# Side-chain changes in an antibody Fv modelled against Cas2

An arginine on a helix of the target, met by acidic side chains from both antibody chains, was the most distinctive residue of this site. The target was the CRISPR-associated endoribonuclease Cas2 from Desulfobacter. All structures and binding effects described here were computed, and none was measured in a laboratory.

Target sequence: MFFLVCFDIVDNRVRYRVVKILKGYGTRVQKSVFECANMTEYKFMKMQSDLEEIIDHGEDTIRYYPLCKHCVGQVEFSGTGNPPNTRAYSVL

Starting design: VH: QVHLQQSGAELMKPGASVKISCKATGYTGSFSFIEWVKQRPGHGLEWLGEIDLEDSYTHYNEKFKGKATFTTDTSSNTAYMQLSSLTSEDSAVYYCSRDRLSIFIAYWGQGTSVTVSS VL: DIVMTQATPSIPVTPGESVSISCRSNKSRNDSDAAKRSYWFLQRPGQSPRLLIFRGSNRASGVPDRFSGSGSGTAFTLRISRVEAADVGIYFCLQNFSSLDTFGAGTKLELK

Numbering is sequential along each chain. Binder residues carry the prefix VH or VL, and unprefixed residues belong to the target. The arginine was Arg13, which shared a helical face with Tyr16, Arg17, Lys20 and Ile21. Beside it lay an acidic region including Asp50, Glu53 and Asp56. Each trial was compared with the current lead, initially the starting design, and its swaps were retained only where stated.

## 1. VH Phe33 and VL Ser99

Where VH p.Phe33Glu and VL p.Ser99Lys were made, predicted affinity fell sharply. VH Phe33 had packed against Tyr16 and Arg17, and VL Ser99 had hydrogen-bonded to Asp11. The variant could not be placed reliably, so neither new charge could be singled out.

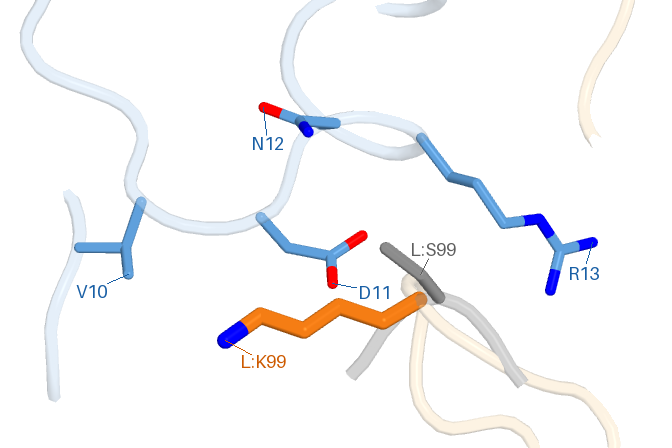
VL p.Ser99Lys is overlaid on the earlier pose near Asp11 and Arg13, with the old side chain gray, the new one orange and target residues blue. The close-ups each come from a single predicted structure, whose polar contacts are dashed; the description keeps to bonds found in a majority of the models.

## 2. VH Asp52

With VH p.Asp52Thr, the binder was expected to bind less tightly. This CDR-H2 aspartate had hydrogen-bonded to Tyr16 and formed a salt bridge with Lys20. No dependable pose emerged, but threonine's lack of charge was a plausible cause.

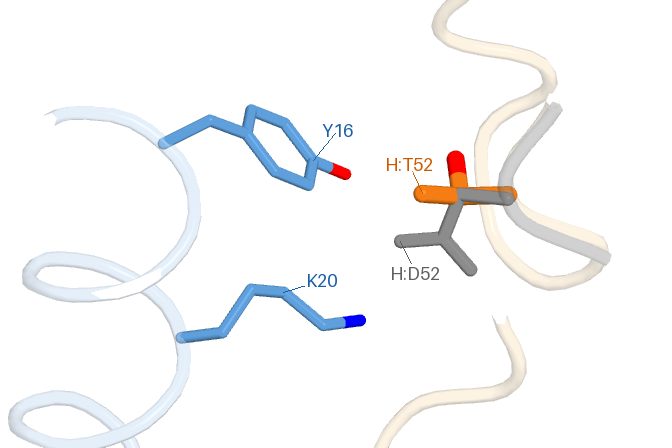
VH p.Asp52Thr is overlaid on the earlier pose beside Tyr16 and Lys20.

## 3. VL Asp31

The predicted affinity class for VL p.Asp31Leu was essentially unaltered. The CDR-L1 aspartate had sat near the like charge of Asp56, whereas leucine made no lasting contact. VL Arg29 gained a salt bridge with Asp11, without evident benefit.

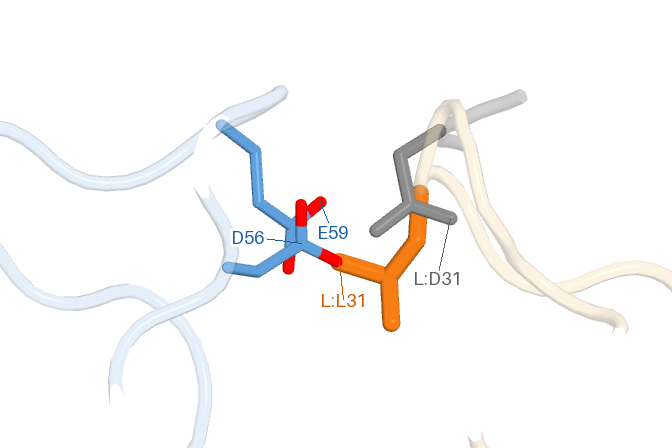
VL p.Asp31Leu is shown near Asp56 and Glu59, with the old binder overlaid on the new pose.

## 4. VH Tyr57

Where VH p.Tyr57Met was made, modelled affinity was roughly preserved. Methionine packed against Tyr16 as tyrosine had, and VH His59 joined it there. This CDR-H2 contact apparently did not require a ring.

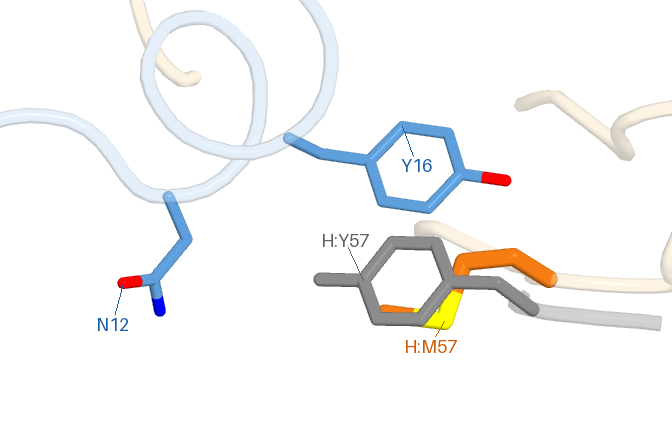
VH p.Tyr57Met is shown with Asn12 and Tyr16.

## 5. VH Tyr57

With VH p.Tyr57Trp, the binder was expected to bind more tightly. Tryptophan kept the Tyr16 contact and also reached Arg13. Its broad indole probably helped by spanning both residues, which neither tyrosine nor methionine had done. This variant became the current lead.

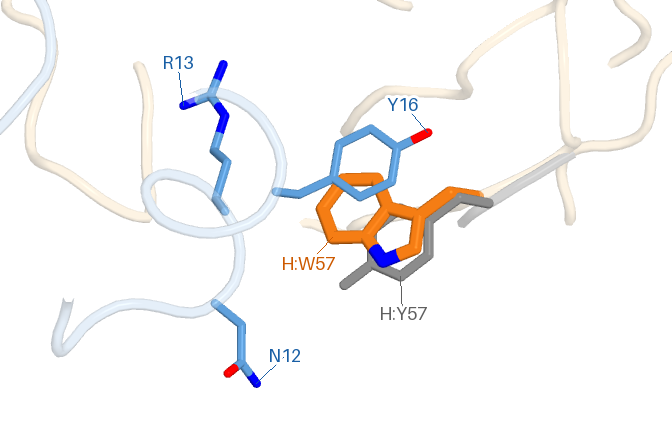
VH p.Tyr57Trp is shown with Asn12, Arg13 and Tyr16.

## 6. VH Asp55 and VH Asp99

The predicted affinity class for VH p.Asp55Trp with VH p.Asp99Met was severely compromised. VH Asp55 had hydrogen-bonded to Tyr16, and VH Asp99 in CDR-H3 had paired with Arg17. No reliable pose was found. Stripping both carboxylates from beside a basic helix was probably costly, though their shares were unresolved.

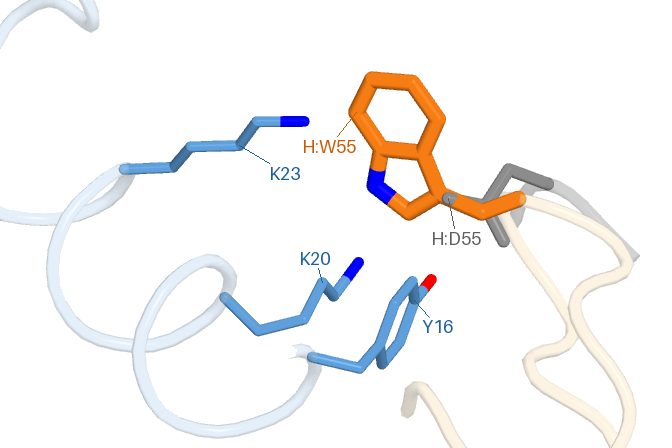
VH p.Asp55Trp is overlaid on the earlier pose near Tyr16, Lys20 and Lys23.

## 7. VH Phe31 and VH Phe33

Where VH p.Phe31Thr and VH p.Phe33Tyr were made in CDR-H1, predicted affinity dropped. The small threonine gave up phenylalanine's packing against Arg17 and Ile21. Tyrosine retained Tyr16 and Arg17 but lost Lys20. Either reduction in coverage could have contributed.

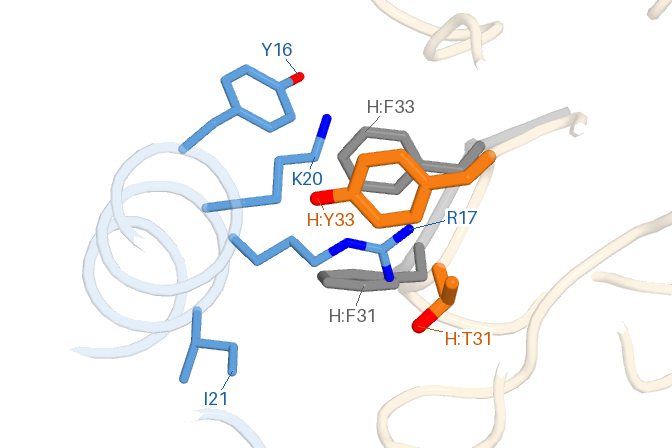
VH p.Phe31Thr and VH p.Phe33Tyr are shown with Tyr16, Arg17, Lys20 and Ile21.

## 8. VH Phe33 and VL Asp101

With VH p.Phe33Arg and VL p.Asp101Glu, the binder was expected to bind far less tightly. Its placement was uncertain. Arginine brought positive charge to a position facing Arg17 and Lys20, while the longer glutamate may have disturbed the salt bridge from VL Asp101 to Arg13.

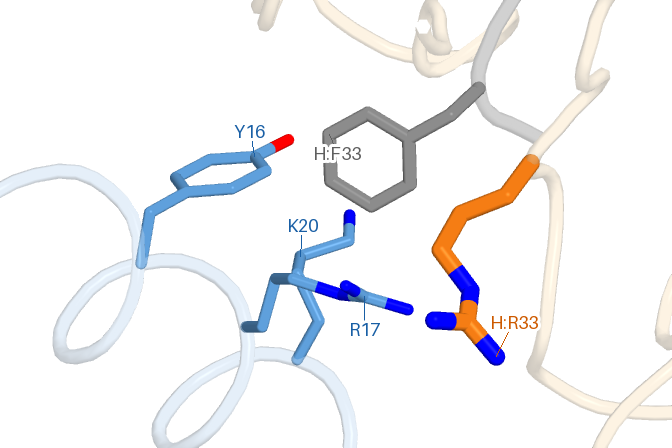
VH p.Phe33Arg is shown with Tyr16, Arg17 and Lys20.

## 9. VH Phe33 and VH Leu101

The predicted affinity class for VH p.Phe33Leu with VH p.Leu101Val was improved. VH Leu33 packed only against Arg17, relinquishing Tyr16 and Lys20. In CDR-H3, VH Val101 settled against Ile21 and Asp50, where leucine had only grazed the target, and VH Ser32 gained a hydrogen bond to Lys20. The smaller pair may have let the loops seat more closely. Both swaps entered the current lead.

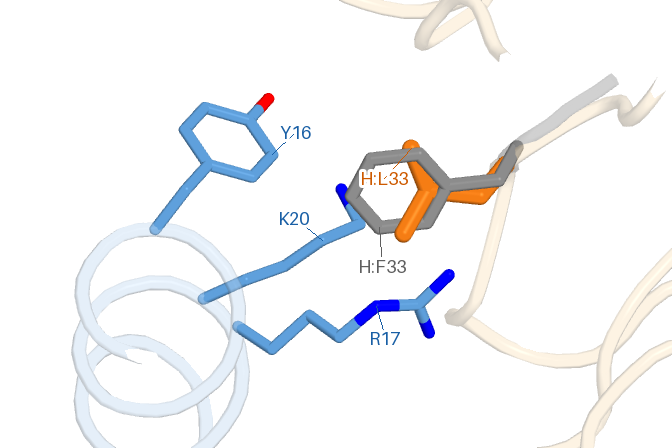
VH p.Phe33Leu is shown with Tyr16, Arg17 and Lys20.

## 10. VH Phe31 and VH Asp99

Where VH p.Phe31Ile and VH p.Asp99Glu were made, modelled affinity declined. Isoleucine merely brushed Lys20, whereas the ring had packed against Lys20 and Ile21. Glutamate lost the Arg17 salt bridge despite keeping its charge, suggesting that length mattered. The links from VH Glu35 to Arg17 and VH Ser32 to Lys20 also disappeared.

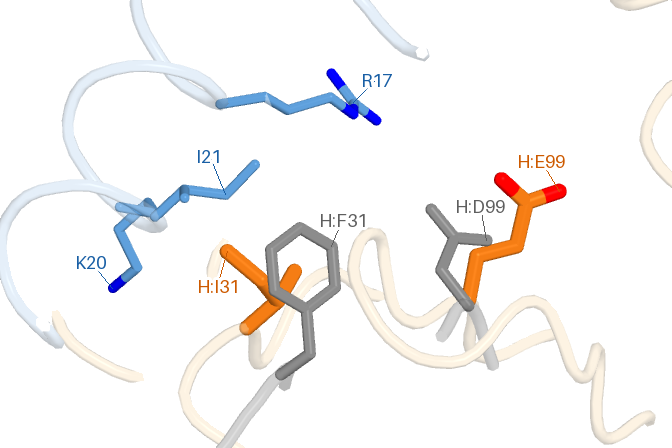
VH p.Phe31Ile and VH p.Asp99Glu are shown with Arg17, Lys20 and Ile21.

## 11. VH Asp55

With VH p.Asp55Ile, the binder was expected to bind much less tightly. Isoleucine packed against Tyr16 but could not hydrogen-bond to it, and contacts from VH Ser102 to Glu53 and VL Ser98 to Arg13 were lost. Nonpolar packing appeared a poor substitute for the carboxylate.

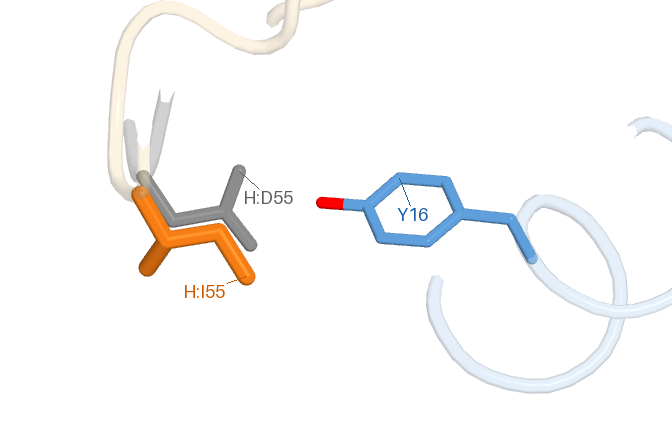
VH p.Asp55Ile is shown beside Tyr16.

## 12. VL Lys36 and VL Arg37

The predicted affinity class for VL p.Lys36Arg with VL p.Arg37Lys was improved. VL Arg36 packed against Glu53 and His57, where lysine had made no stable contact, and took over the Glu53 salt bridge from VL Arg55. VL Lys37 hydrogen-bonded to the backbone of Ile54 and Ile55, rather than Glu52, Glu53 and Ile55. VL Asp33 also reached Asp56 and the His57 backbone. CDR-L1 seemed to fit this acidic region better, and both swaps joined the current lead.

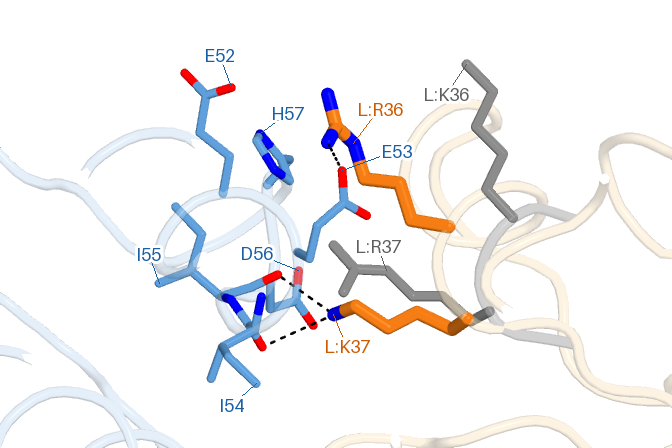
VL p.Lys36Arg and VL p.Arg37Lys are shown along the stretch from Glu52 to His57.

## 13. VH Phe31 and VL Ser98

Where VH p.Phe31Pro and VL p.Ser98Glu were made, predicted affinity fell. Proline kept Arg17 and Lys20 but missed Ile21. In CDR-L3, glutamate lost serine's backbone hydrogen bond with Arg13 and scarcely met Asp11, perhaps through repulsion. Polar contacts gained elsewhere came alongside losses, including the salt bridge from VL Arg36 to Glu53.

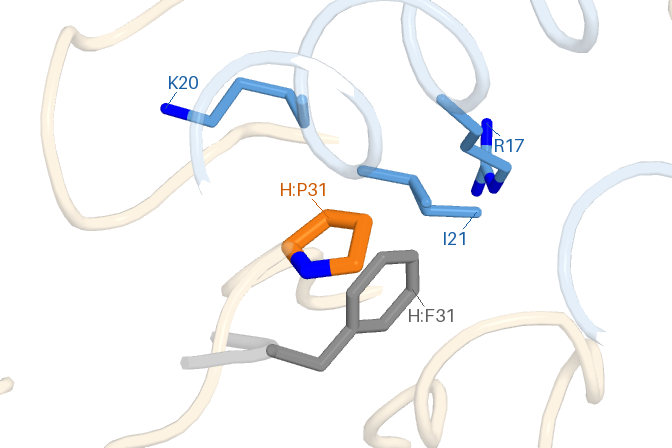
VH p.Phe31Pro is shown with Arg17, Lys20 and Ile21.

## 14. VL Asp33 and VL Asp101

With VL p.Asp33Glu and VL p.Asp101Leu, the binder was expected to bind far less tightly. Glutamate reproduced aspartate's contacts with Asp56 and His57. Leucine replaced a salt bridge to Arg13 with packing, and VH Glu35 lost its bridge to that arginine too. Poorer compensation of Arg13's charge was the likelier cause, although neither swap was tested alone.

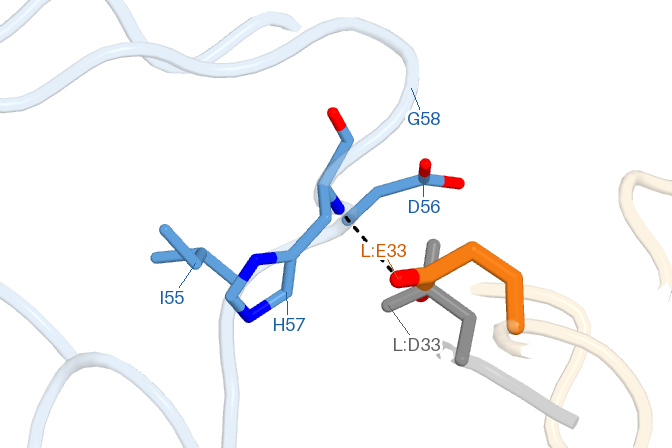
VL p.Asp33Glu is shown with Ile55, Asp56, His57 and Gly58.

## 15. VH Leu33 and VL Asn96

The predicted affinity class for VH p.Leu33Phe with VL p.Asn96Asp was compromised. The restored ring regained Tyr16, and aspartate formed a salt bridge with Arg13, which asparagine had only skimmed. VH Ser32 lost its hydrogen bond to Lys20, but the contacts did not fully explain the decline.

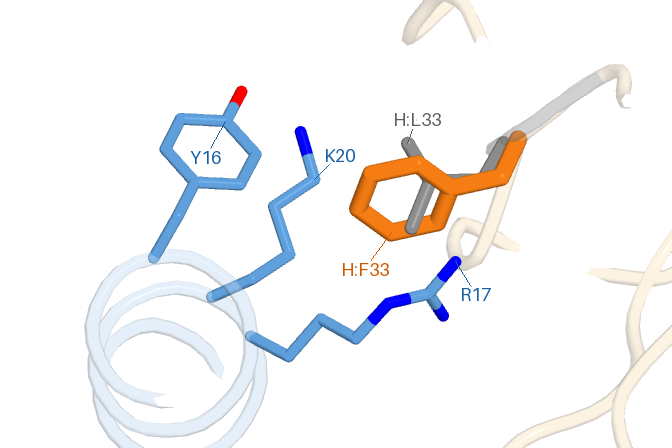
VH p.Leu33Phe is shown with Tyr16, Arg17 and Lys20.

## 16. VH Ser102

Where VH p.Ser102Thr was made, modelled affinity was broadly preserved. Threonine kept serine's packing against Asp50 and Glu53 and added Ile54, but lost the hydrogen bond to Asp50. These changes in CDR-H3 may have offset each other.

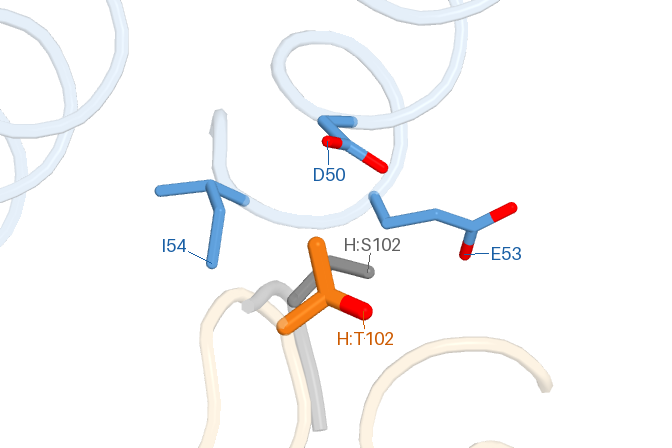
VH p.Ser102Thr is shown with Asp50, Glu53 and Ile54.

## 17. VH Ser30

With VH p.Ser30Thr, the binder was expected to bind about as tightly. Both side chains lay at the fringe of Lys20, so the added methyl group presumably had little to engage.

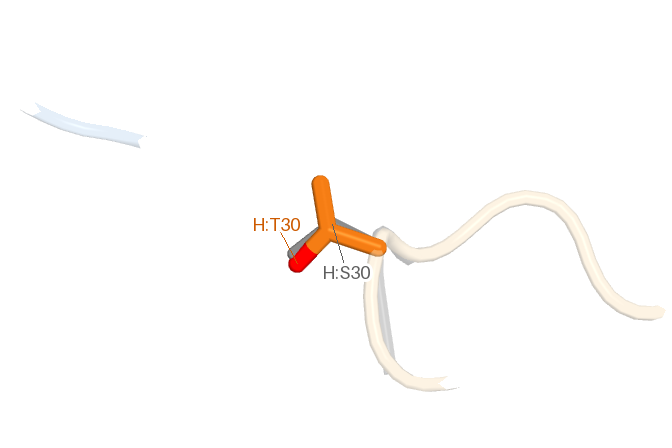
VH p.Ser30Thr is shown with no target residue close enough to be drawn.

## 18. VH Asp55 and VL Asp33

The predicted affinity class for VH p.Asp55Glu with VL p.Asp33Glu was compromised. VH Glu55 kept the Tyr16 hydrogen bond and added salt bridges with Lys20 and Lys23. VL Glu33 retained the earlier contacts, including the like-charge approach to Asp56. These contacts left the decline unexplained.

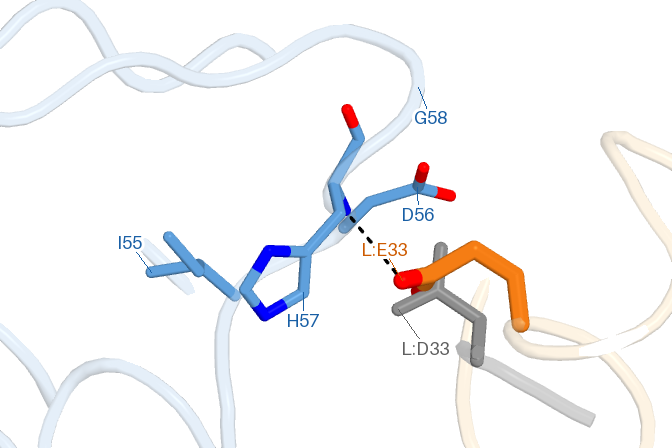
VL p.Asp33Glu is shown beside Asp56 and His57.

## The final design and its site

The best design was the lead from trial 12, carrying VH p.Phe33Leu, VH p.Tyr57Trp, VH p.Leu101Val, VL p.Lys36Arg and VL p.Arg37Lys. Its interface was modelled with confidence, and it was predicted to bind far more tightly than the starting design.

Final design: VH: QVHLQQSGAELMKPGASVKISCKATGYTGSFSLIEWVKQRPGHGLEWLGEIDLEDSWTHYNEKFKGKATFTTDTSSNTAYMQLSSLTSEDSAVYYCSRDRVSIFIAYWGQGTSVTVSS VL: DIVMTQATPSIPVTPGESVSISCRSNKSRNDSDAARKSYWFLQRPGQSPRLLIFRGSNRASGVPDRFSGSGSGTAFTLRISRVEAADVGIYFCLQNFSSLDTFGAGTKLELK

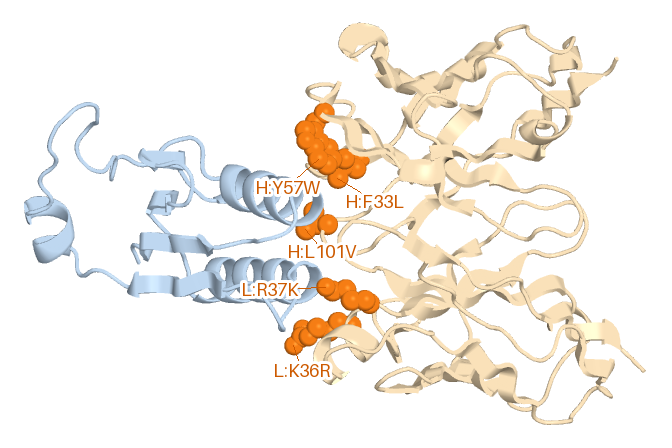
The final complex is shown with the target pale blue, the binder pale orange and side chains differing from the start as orange spheres.

The predictions favored carboxylates facing the basic helix: VH Glu35 and VH Glu50 at Arg13 and Arg17, VL Asp101 at Arg13, VH Asp99 at Arg17, and VH Asp52, VH Glu54 and VH Asp55 around Tyr16 and Lys20. Among these charges they favored nonpolar packing, with VH Trp57 spanning Arg13 and Tyr16, VH Phe31 reaching Ile21, and the compact pair VH Leu33 and VH Val101. The acidic region suited VL Arg36 with VL Lys37.

They disfavored removing the charge at VH 52 or VH 55. On the weaker evidence of paired swaps, they also disfavored smaller residues at VH 31, charges at VH 33, and lengthening or neutralizing VH Asp99 or VL Asp101. Additional salt bridges alone did not ensure tighter predicted binding.